Tuning a minibinder against a MerR-like DNA binding protein

The target is a MerR-like DNA binding protein from Brevibacillus, possibly a single domain of it. Its binding site combines a leucine-rich helix with a set of strands and loops that display aromatic, aliphatic and charged side chains.

Target sequence: MYGWFQQESYYPISAGEGRHYNDYELRRHISRLERHLVEVQEALSACTKKNGALKKDLEVVRQQSPVQTQNDQTYQQPAVDKVNVKCIVATETSVTFEISGKRLTFDRDYYGNYVGEYTPGKVYVAMADYGAGQIYLSMKDDNEIWHTFRYSRIQS

The starting binder has 65 residues in four helices: SFEAFRRLLIRGMNEEQKRELIRLVFRAIRRNGIDQELMDEFFDAVESGDYERLLDVLEEVEARQ

This is the structural model for those sequences.
């Protein structure tokens, strides 16, 4: 593959360069990218159908109580929730964060790695993914290293 | 071409679909182990609202597997 890129991009050819080398490897990469984009489109379509079912359920509720659309705020939620996470305690092997008013202690990150370095009292901005019963938080530690933590939903 | 397809896909997304694309990419990075450079690129793309860049990150995640 890389030999084709060198030939295509390396030589400043003005005429006749419109010839695409019918390289098996080039066509293979194009096909792989096409499959990836189809998969993304299919995933987005599935999510739209799932949200369509939710909209249908909300429409039924609206007919029974036509005054309020409180569920409308779920349509305007940020694409990714940012959560402020405060470090309460940091030891050589663990970190305790305050998350949603509760204190959670981690001995390893989600992947089983060292939790990272954190300063007690410091607030970190985490990106949250709310799963079916698990929440994933990703944040940078003091050394600018991303770590992910997983916990069960904490309800007040 | 694929580039034209990507542009049409992005232009046709509503806000709900954009949110789901972001979550899809985030989960893909997490499933394959957090690569520090990919997380930086993902975070920057989300902050700037650059959905073409999000698709680039997704393609890179898939290519590394």
């Amino acid at each position: 593959m890389y030999g084709w890129f060198q030939q295509e991009s390396y030589y400043p050819i003005s005429a006749g360069e419109g010839r695409h080398y019918n390289d098996y490897e080039l066509r293979r990469h194009i096909s792989r990218l096409e499959r990836h984009l189809v998969e993304v489109q299919e995933a987005l379509s599935a999510c739209t159908k799932k949200n369509g079912a939710l909209k249908k359920d909300l429409e039924v509720v609206r007919q029974q109580s036509p005054v309020q659309t409180q569920n409308d705020q779920t349509y305007q939620q940020p694409a990714v929730d940012k959560v402020n996470v405060k470090c309460i305690v940091a030891t050589e092997t663990s970190v305790t964060f305050e998350i949603s008013g509760k204190r959670l202690t981690f001995d390893r990150d989600y992947y089983g790695n060292y939790v990272g370095e954190y300063t007690p009292g410091k607030v970190y901005v985490a990106m949250a993914d709310y799963g079916a019963g698990q929440i994933y938080l990703s944040m940078k530690d003091d050394n600018e290293i991303w770590h992910t933590f997983r916990y069960s939903r904490i309800q007040s | 071409s694929f580039e034209a397809f990507r542009r049409l896909l992005i232009r046709g997304m509503n806000e709900e679909q954009k949110r789901e694309l972001i979550r899809l990419v985030f989960r893909a990075i997490r499933r394959n182990g957090i690569d520090q450079e990919l997380m930086d690129e993902f975070f920057d793309a989300v902050e700037s609202g650059d959905y073409e860049r999000l698709l680039d990150v997704l393609e890179e995640v898939e290519a590394r597997q």

All structures and binding outcomes here are computational estimates, and none has been measured. Each design makes one or two swaps in the parent, meaning the best binder so far. Swaps always name binder residues.

The first design is M39V, in the third helix, where the methionine rests against target W146. Judged against the parent, M39V confers greatly diminished predicted binding. The variant cannot be placed reliably on the target, so there are no new contacts to read. Valine is shorter and less suited to a helix, and probably cannot cover the tryptophan as methionine does. The starting binder remains the parent.

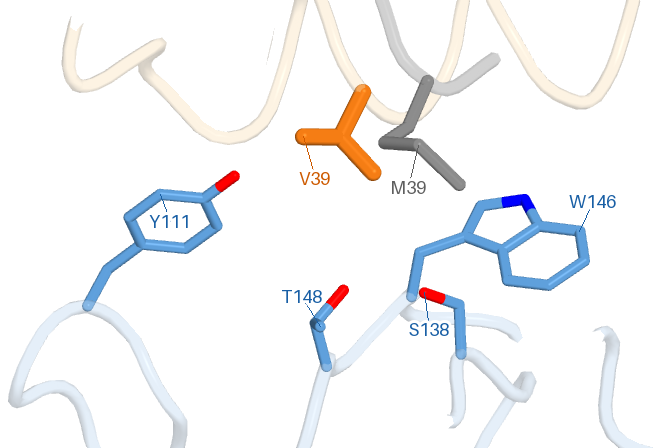
M39V is shown with the old side chain in gray, the new one in orange, and target Y111, S138, W146 and T148 in blue. Each close-up shows one of several predicted models, with close polar atoms joined by dashes; the text counts only contacts that most of the models share.

Next comes Q17M+F43V. Binder Q17 only grazes target L44 and T48, while binder F43 lies against target M127 and W146. The short version: likely worse binding. The binder shifts, with M17 meeting target L44 and V43 keeping both of the phenylalanine's partners, while contacts with target Q41, P78 and Y110 disappear. Valine may fill the ring's space poorly, though the two swaps cannot be separated here.

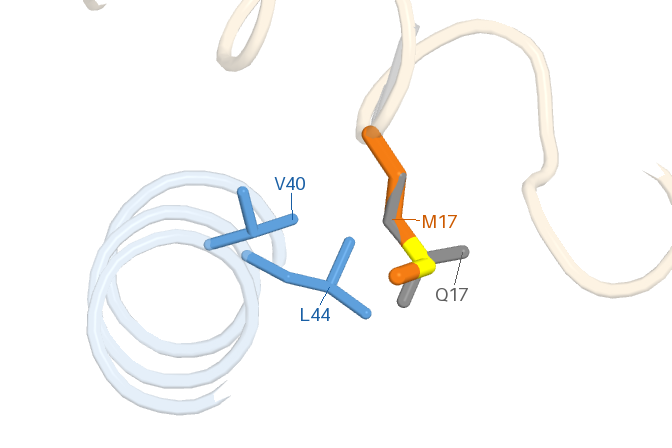
Q17M appears beside target V40 and L44, with the old binder laid onto the new pose.

In F26R+V46N, the outgoing phenylalanine covers target M127, D129 and S138, and the valine touches target V80. The pair is predicted to be unfavorable for binding. In a shifted pose, R26 contacts target A128 and D129 and hydrogen bonds to the backbone of the former, while N46 stays by target V80. Both swaps put polar groups near nonpolar surface, which plausibly costs more than the new hydrogen bond returns.

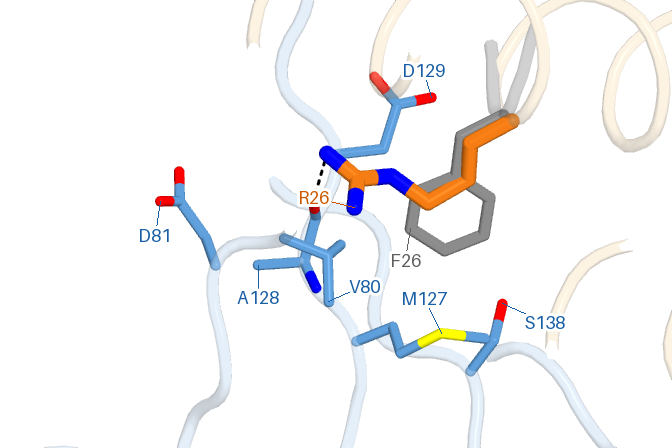
F26R is shown among target V80, M127, A128, D129 and S138.

Q17L changes just the second-helix glutamine that skims target L44 and T48. Our model suggests that it leaves recognition of the target about the same. The leucine settles against target L44 and C47, but the binder moves and loses contacts with target Q41 and P78. The local gain may be cancelled by those losses, and the swap is not kept.

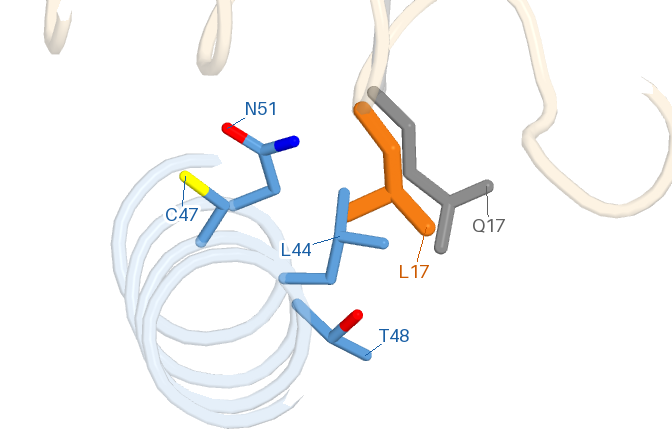
Q17L is shown with target L44, C47, T48 and N51.

L24F+R30E alters the second helix twice. Binder L24 lightly brushes target A43. Binder R30 lies against target Y110 and Y136, forms a salt bridge with target D129, and makes a backbone hydrogen bond to target Y111. Compared with the parent, this design has far weaker predicted binding. No dependable pose emerges. Repulsion between the glutamate and target D129 is a reasonable guess, but the bulkier F24 could also contribute.

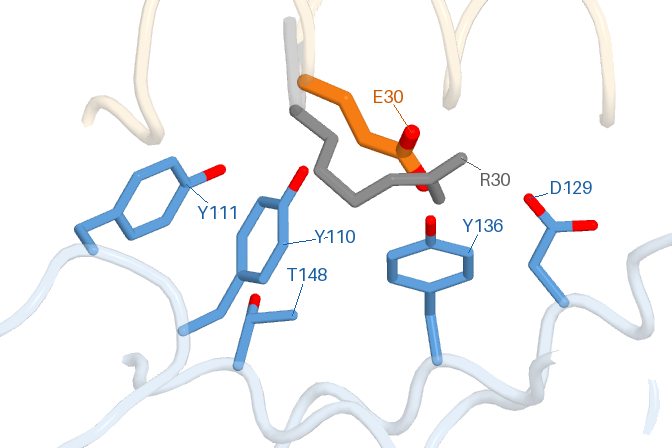
R30E is laid onto the earlier design's pose, near target Y110, Y111, D129 and Y136.

F2R+L58M turns to the side facing the target helix. Binder F2 touches target L33, E34 and L37, and binder L58 just reaches target V40. The predicted call: no real difference. Neither new side chain holds a steady contact. The pose shifts, however, bringing binder R6 against target L33 and binder V46 against target M127, which may compensate.

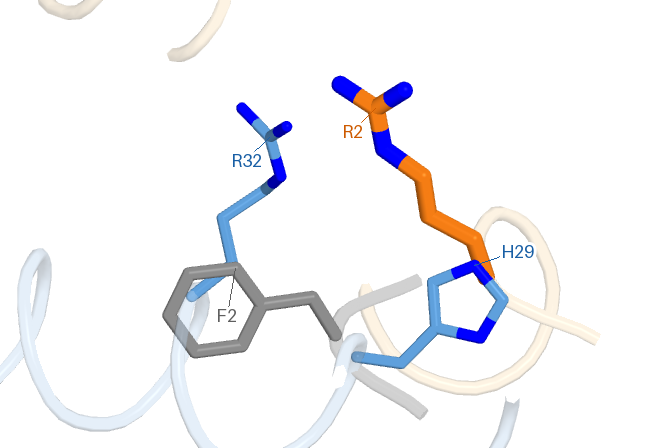
F2R appears near target H29 and R32, with the old binder laid onto the new pose.

F2L replaces that same first-helix ring beside target L33, E34 and L37. In short, binding is likely unchanged. Leucine keeps target L33 and E34 but no longer reaches L37. Together with the previous design, this suggests that position 2 does not need an aromatic ring.

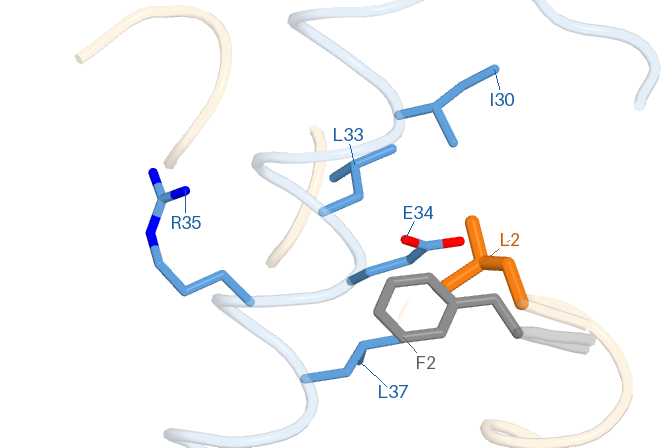
F2L is shown against target I30, L33, E34 and L37.

In R19W+D40V, the original arginine lies along target P78 and A79, while the aspartate forms a salt bridge with target K140 and a hydrogen bond to target W146. The pair is computed to be highly unfavorable for binding. The model finds no trustworthy arrangement for the complex. Valine can make neither of the aspartate's polar interactions, and tryptophan may crowd the target loop, so either swap could be responsible.

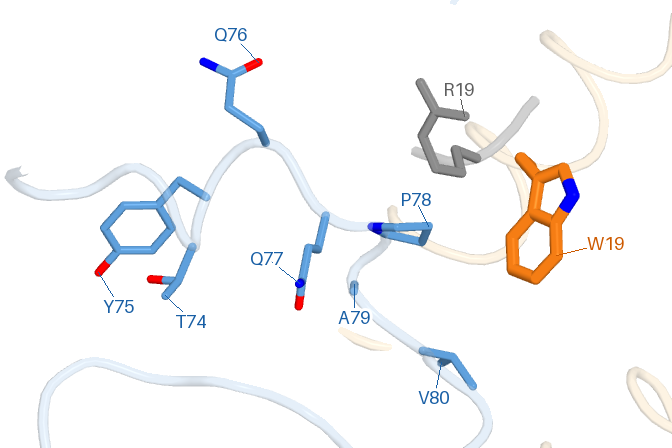
R19W is shown along the target stretch from T74 to V80.

Q36F replaces a third-helix glutamine that nestles against target I145 and W146 and hydrogen bonds to the backbone of W146. Our model suggests that it severely hinders recognition of the target. The binder no longer has a reliable placement. A phenyl ring cannot supply that hydrogen bond and may be too bulky here, so a hydrophobic neighbor is no guarantee that a hydrophobic swap will fit.

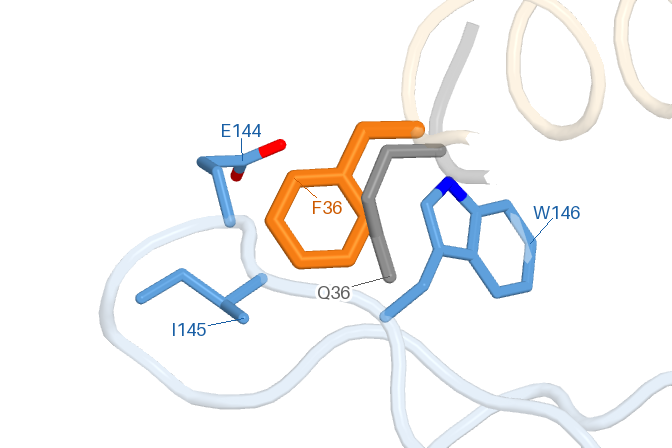
Q36F is shown next to target E144, I145 and W146.

R30I revisits the arginine that touches target Y110 and Y136 and pairs with target D129. The predicted call: better. Isoleucine gives up the salt bridge, but keeps both tyrosines and the backbone hydrogen bond to target Y111, and adds target T148. Elsewhere, binder R23 gains target V80 as binder R19 and I22 lose some contact with the target loop. A compact nonpolar side chain probably suits this tyrosine-lined spot, especially as other binder arginines already serve target D129. This design becomes the parent.

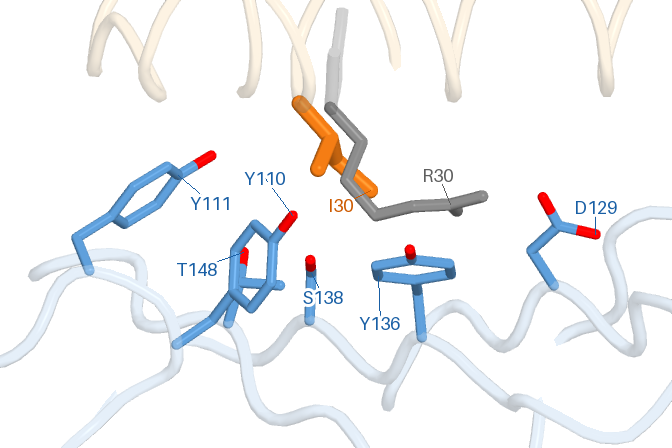
R30I is shown among target Y110, Y111, D129, Y136 and T148.

On this background, R19Y+I22E changes residues that touch target A79 and V80, respectively. Judged against the parent, it confers sharply diminished predicted binding. The tyrosine still meets target A79, but the glutamate scarcely reaches target V80, and binder R23 loses that valine too. Placing a charge against a nonpolar side chain is the likelier problem, although neither swap is tested alone.

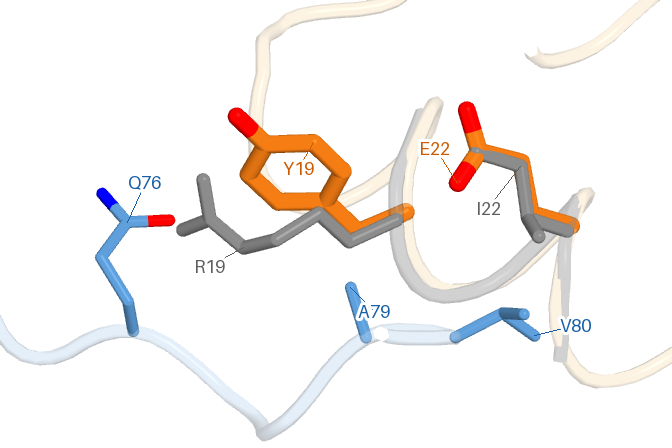
R19Y+I22E is shown with target Q76, A79 and V80.

I34G+E59L spans both parts of the site. In the parent, loop residue I34 leans on target Y111 and W146 and makes a backbone hydrogen bond to that tyrosine, while E59 in the fourth helix only brushes target L33. The short version: likely better binding. Glycine retains the hydrogen bond without the side-chain contacts, and L59 sits against target L33 and L37. Leucine plausibly matches that greasy surface better than glutamate, and glycine may relax the loop, but the credit cannot be divided. Both swaps join R30I in the new parent.

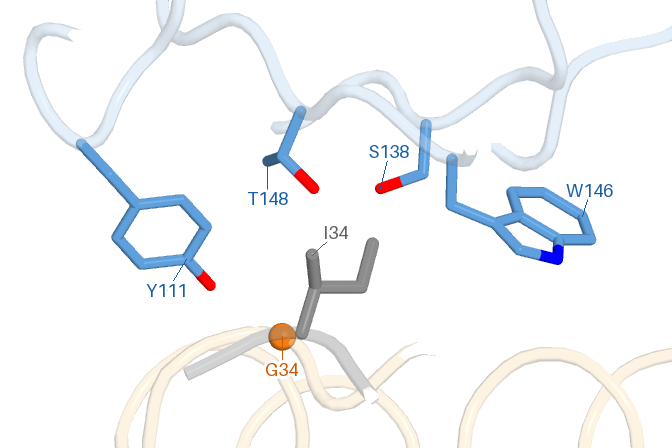
I34G is shown near target Y111, S138, W146 and T148.

F2L now returns in this parent, where the ring still touches target L33, E34 and L37. It is predicted to be neutral for binding. This time the leucine keeps only target L37, and binder Q17 gains a hydrogen bond to target T48. Different contacts with a similar outcome again point to a tolerant position.

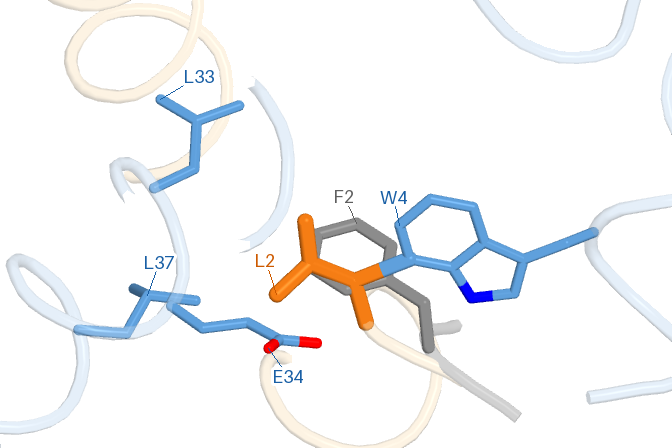
F2L is shown with target W4, L33, E34 and L37.

D40S+E62L replaces the aspartate linked to target K140 and W146, along with a glutamate at the fringe of target H36. Our model suggests little effect on recognition of the target. Serine loses the salt bridge but preserves the hydrogen bond to target W146, and leucine rests on target H36. The salt bridge may therefore be dispensable, unless the new contacts mask its loss.

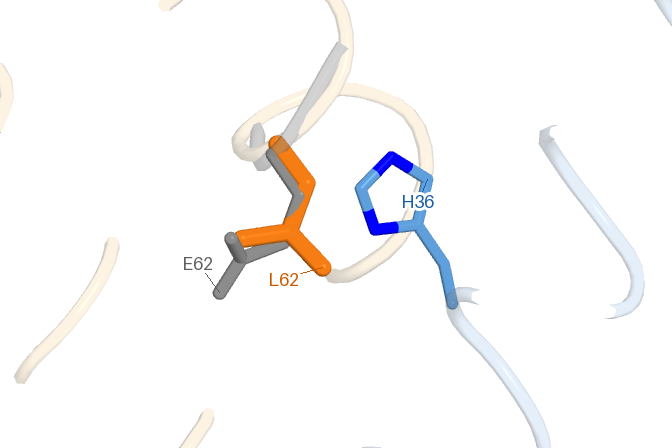
E62L, from D40S+E62L, is shown beside target H36.

R6K+E62L pairs the same swap near target H36 with a change to an arginine that has no stable target partner. The predicted call: no appreciable difference. The lysine only skims target L37, and the leucine again meets target H36. Both positions appear too peripheral for these contacts to matter much.

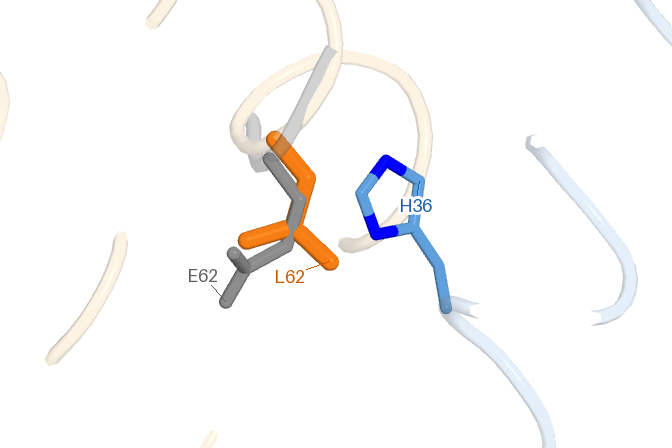
E62L, from R6K+E62L, is shown beside target H36.

R23M changes a second-helix arginine that lies across target A79 and V80 and forms a salt bridge with target D129. Relative to the parent, it confers much weaker predicted binding. Methionine touches target D129 but cannot pair with its charge. The pose shifts, and binder I22 and F26 both lose target V80. The arginine probably helps hold this helix in position.

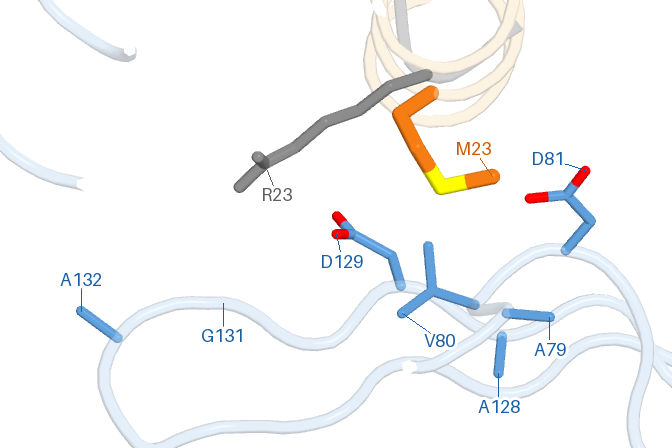
R23M is shown among target A79, V80, A128 and D129.

In I22T+E62L, the isoleucine starts against target V80 and the glutamate at the edge of target H36. In brief, there is likely no change in binding. Threonine keeps target V80, while the leucine finds no lasting partner in a shifted pose. Threonine is branched like isoleucine and uncharged, which may explain why it holds a contact that glutamate largely lost. The parent stays.

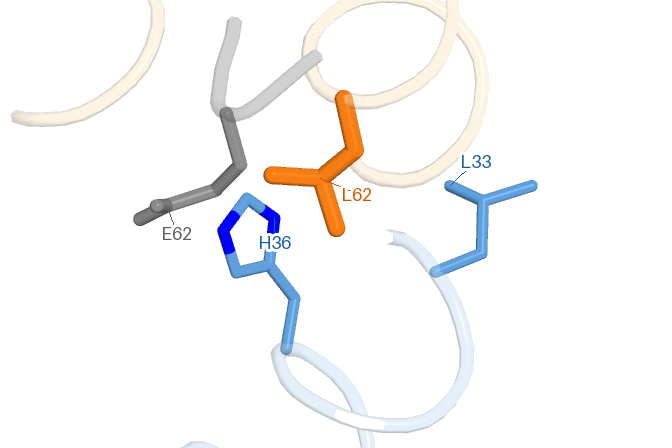
E62L is shown near target L33 and H36.

The best design overall is R30I+I34G+E59L. It has a confidently modelled interface and is predicted to bind far better than the starting binder.

Final sequence: SFEAFRRLLIRGMNEEQKRELIRLVFRAIIRNGGDQELMDEFFDAVESGDYERLLDVLLEVEARQ

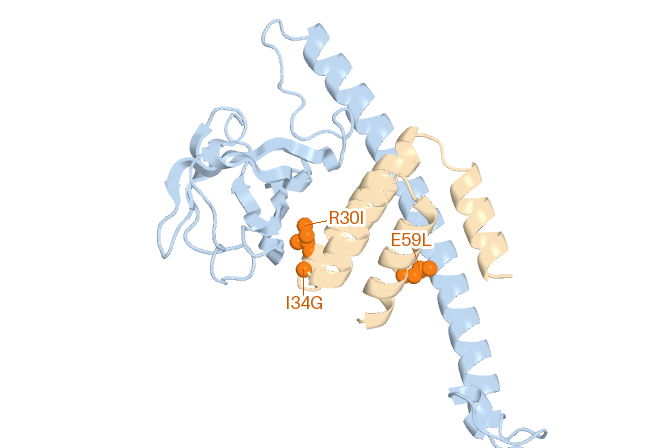
The final complex shows the target in pale blue and the binder in pale orange, with side chains that differ from the start as orange spheres.

The predictions favor a binder whose second and third helices grip the target's strands and loops. Single swaps support keeping arginine at 23 for target D129, glutamine at 36 for the backbone of target W146, and methionine at 39 for that same tryptophan. They also favor isoleucine over arginine at 30, beside target Y110 and Y136. Paired swaps suggest, less firmly, phenylalanines at 26 and 43 over target M127, an uncharged branched residue at 22 for target V80, and a hydrogen-bonding side chain at 40. Glycine at 34 is favored together with leucine at 59, which faces the leucines of the target helix.

Binder positions 2, 6, 17 and 62 appear to offer latitude but little gain. The predictions argue against valine at 39, a bulky ring at 36 and loss of the positive charge at 23. More tentatively, they disfavor acidic residues at 22 and 30, and smaller or polar replacements over target V80 and M127.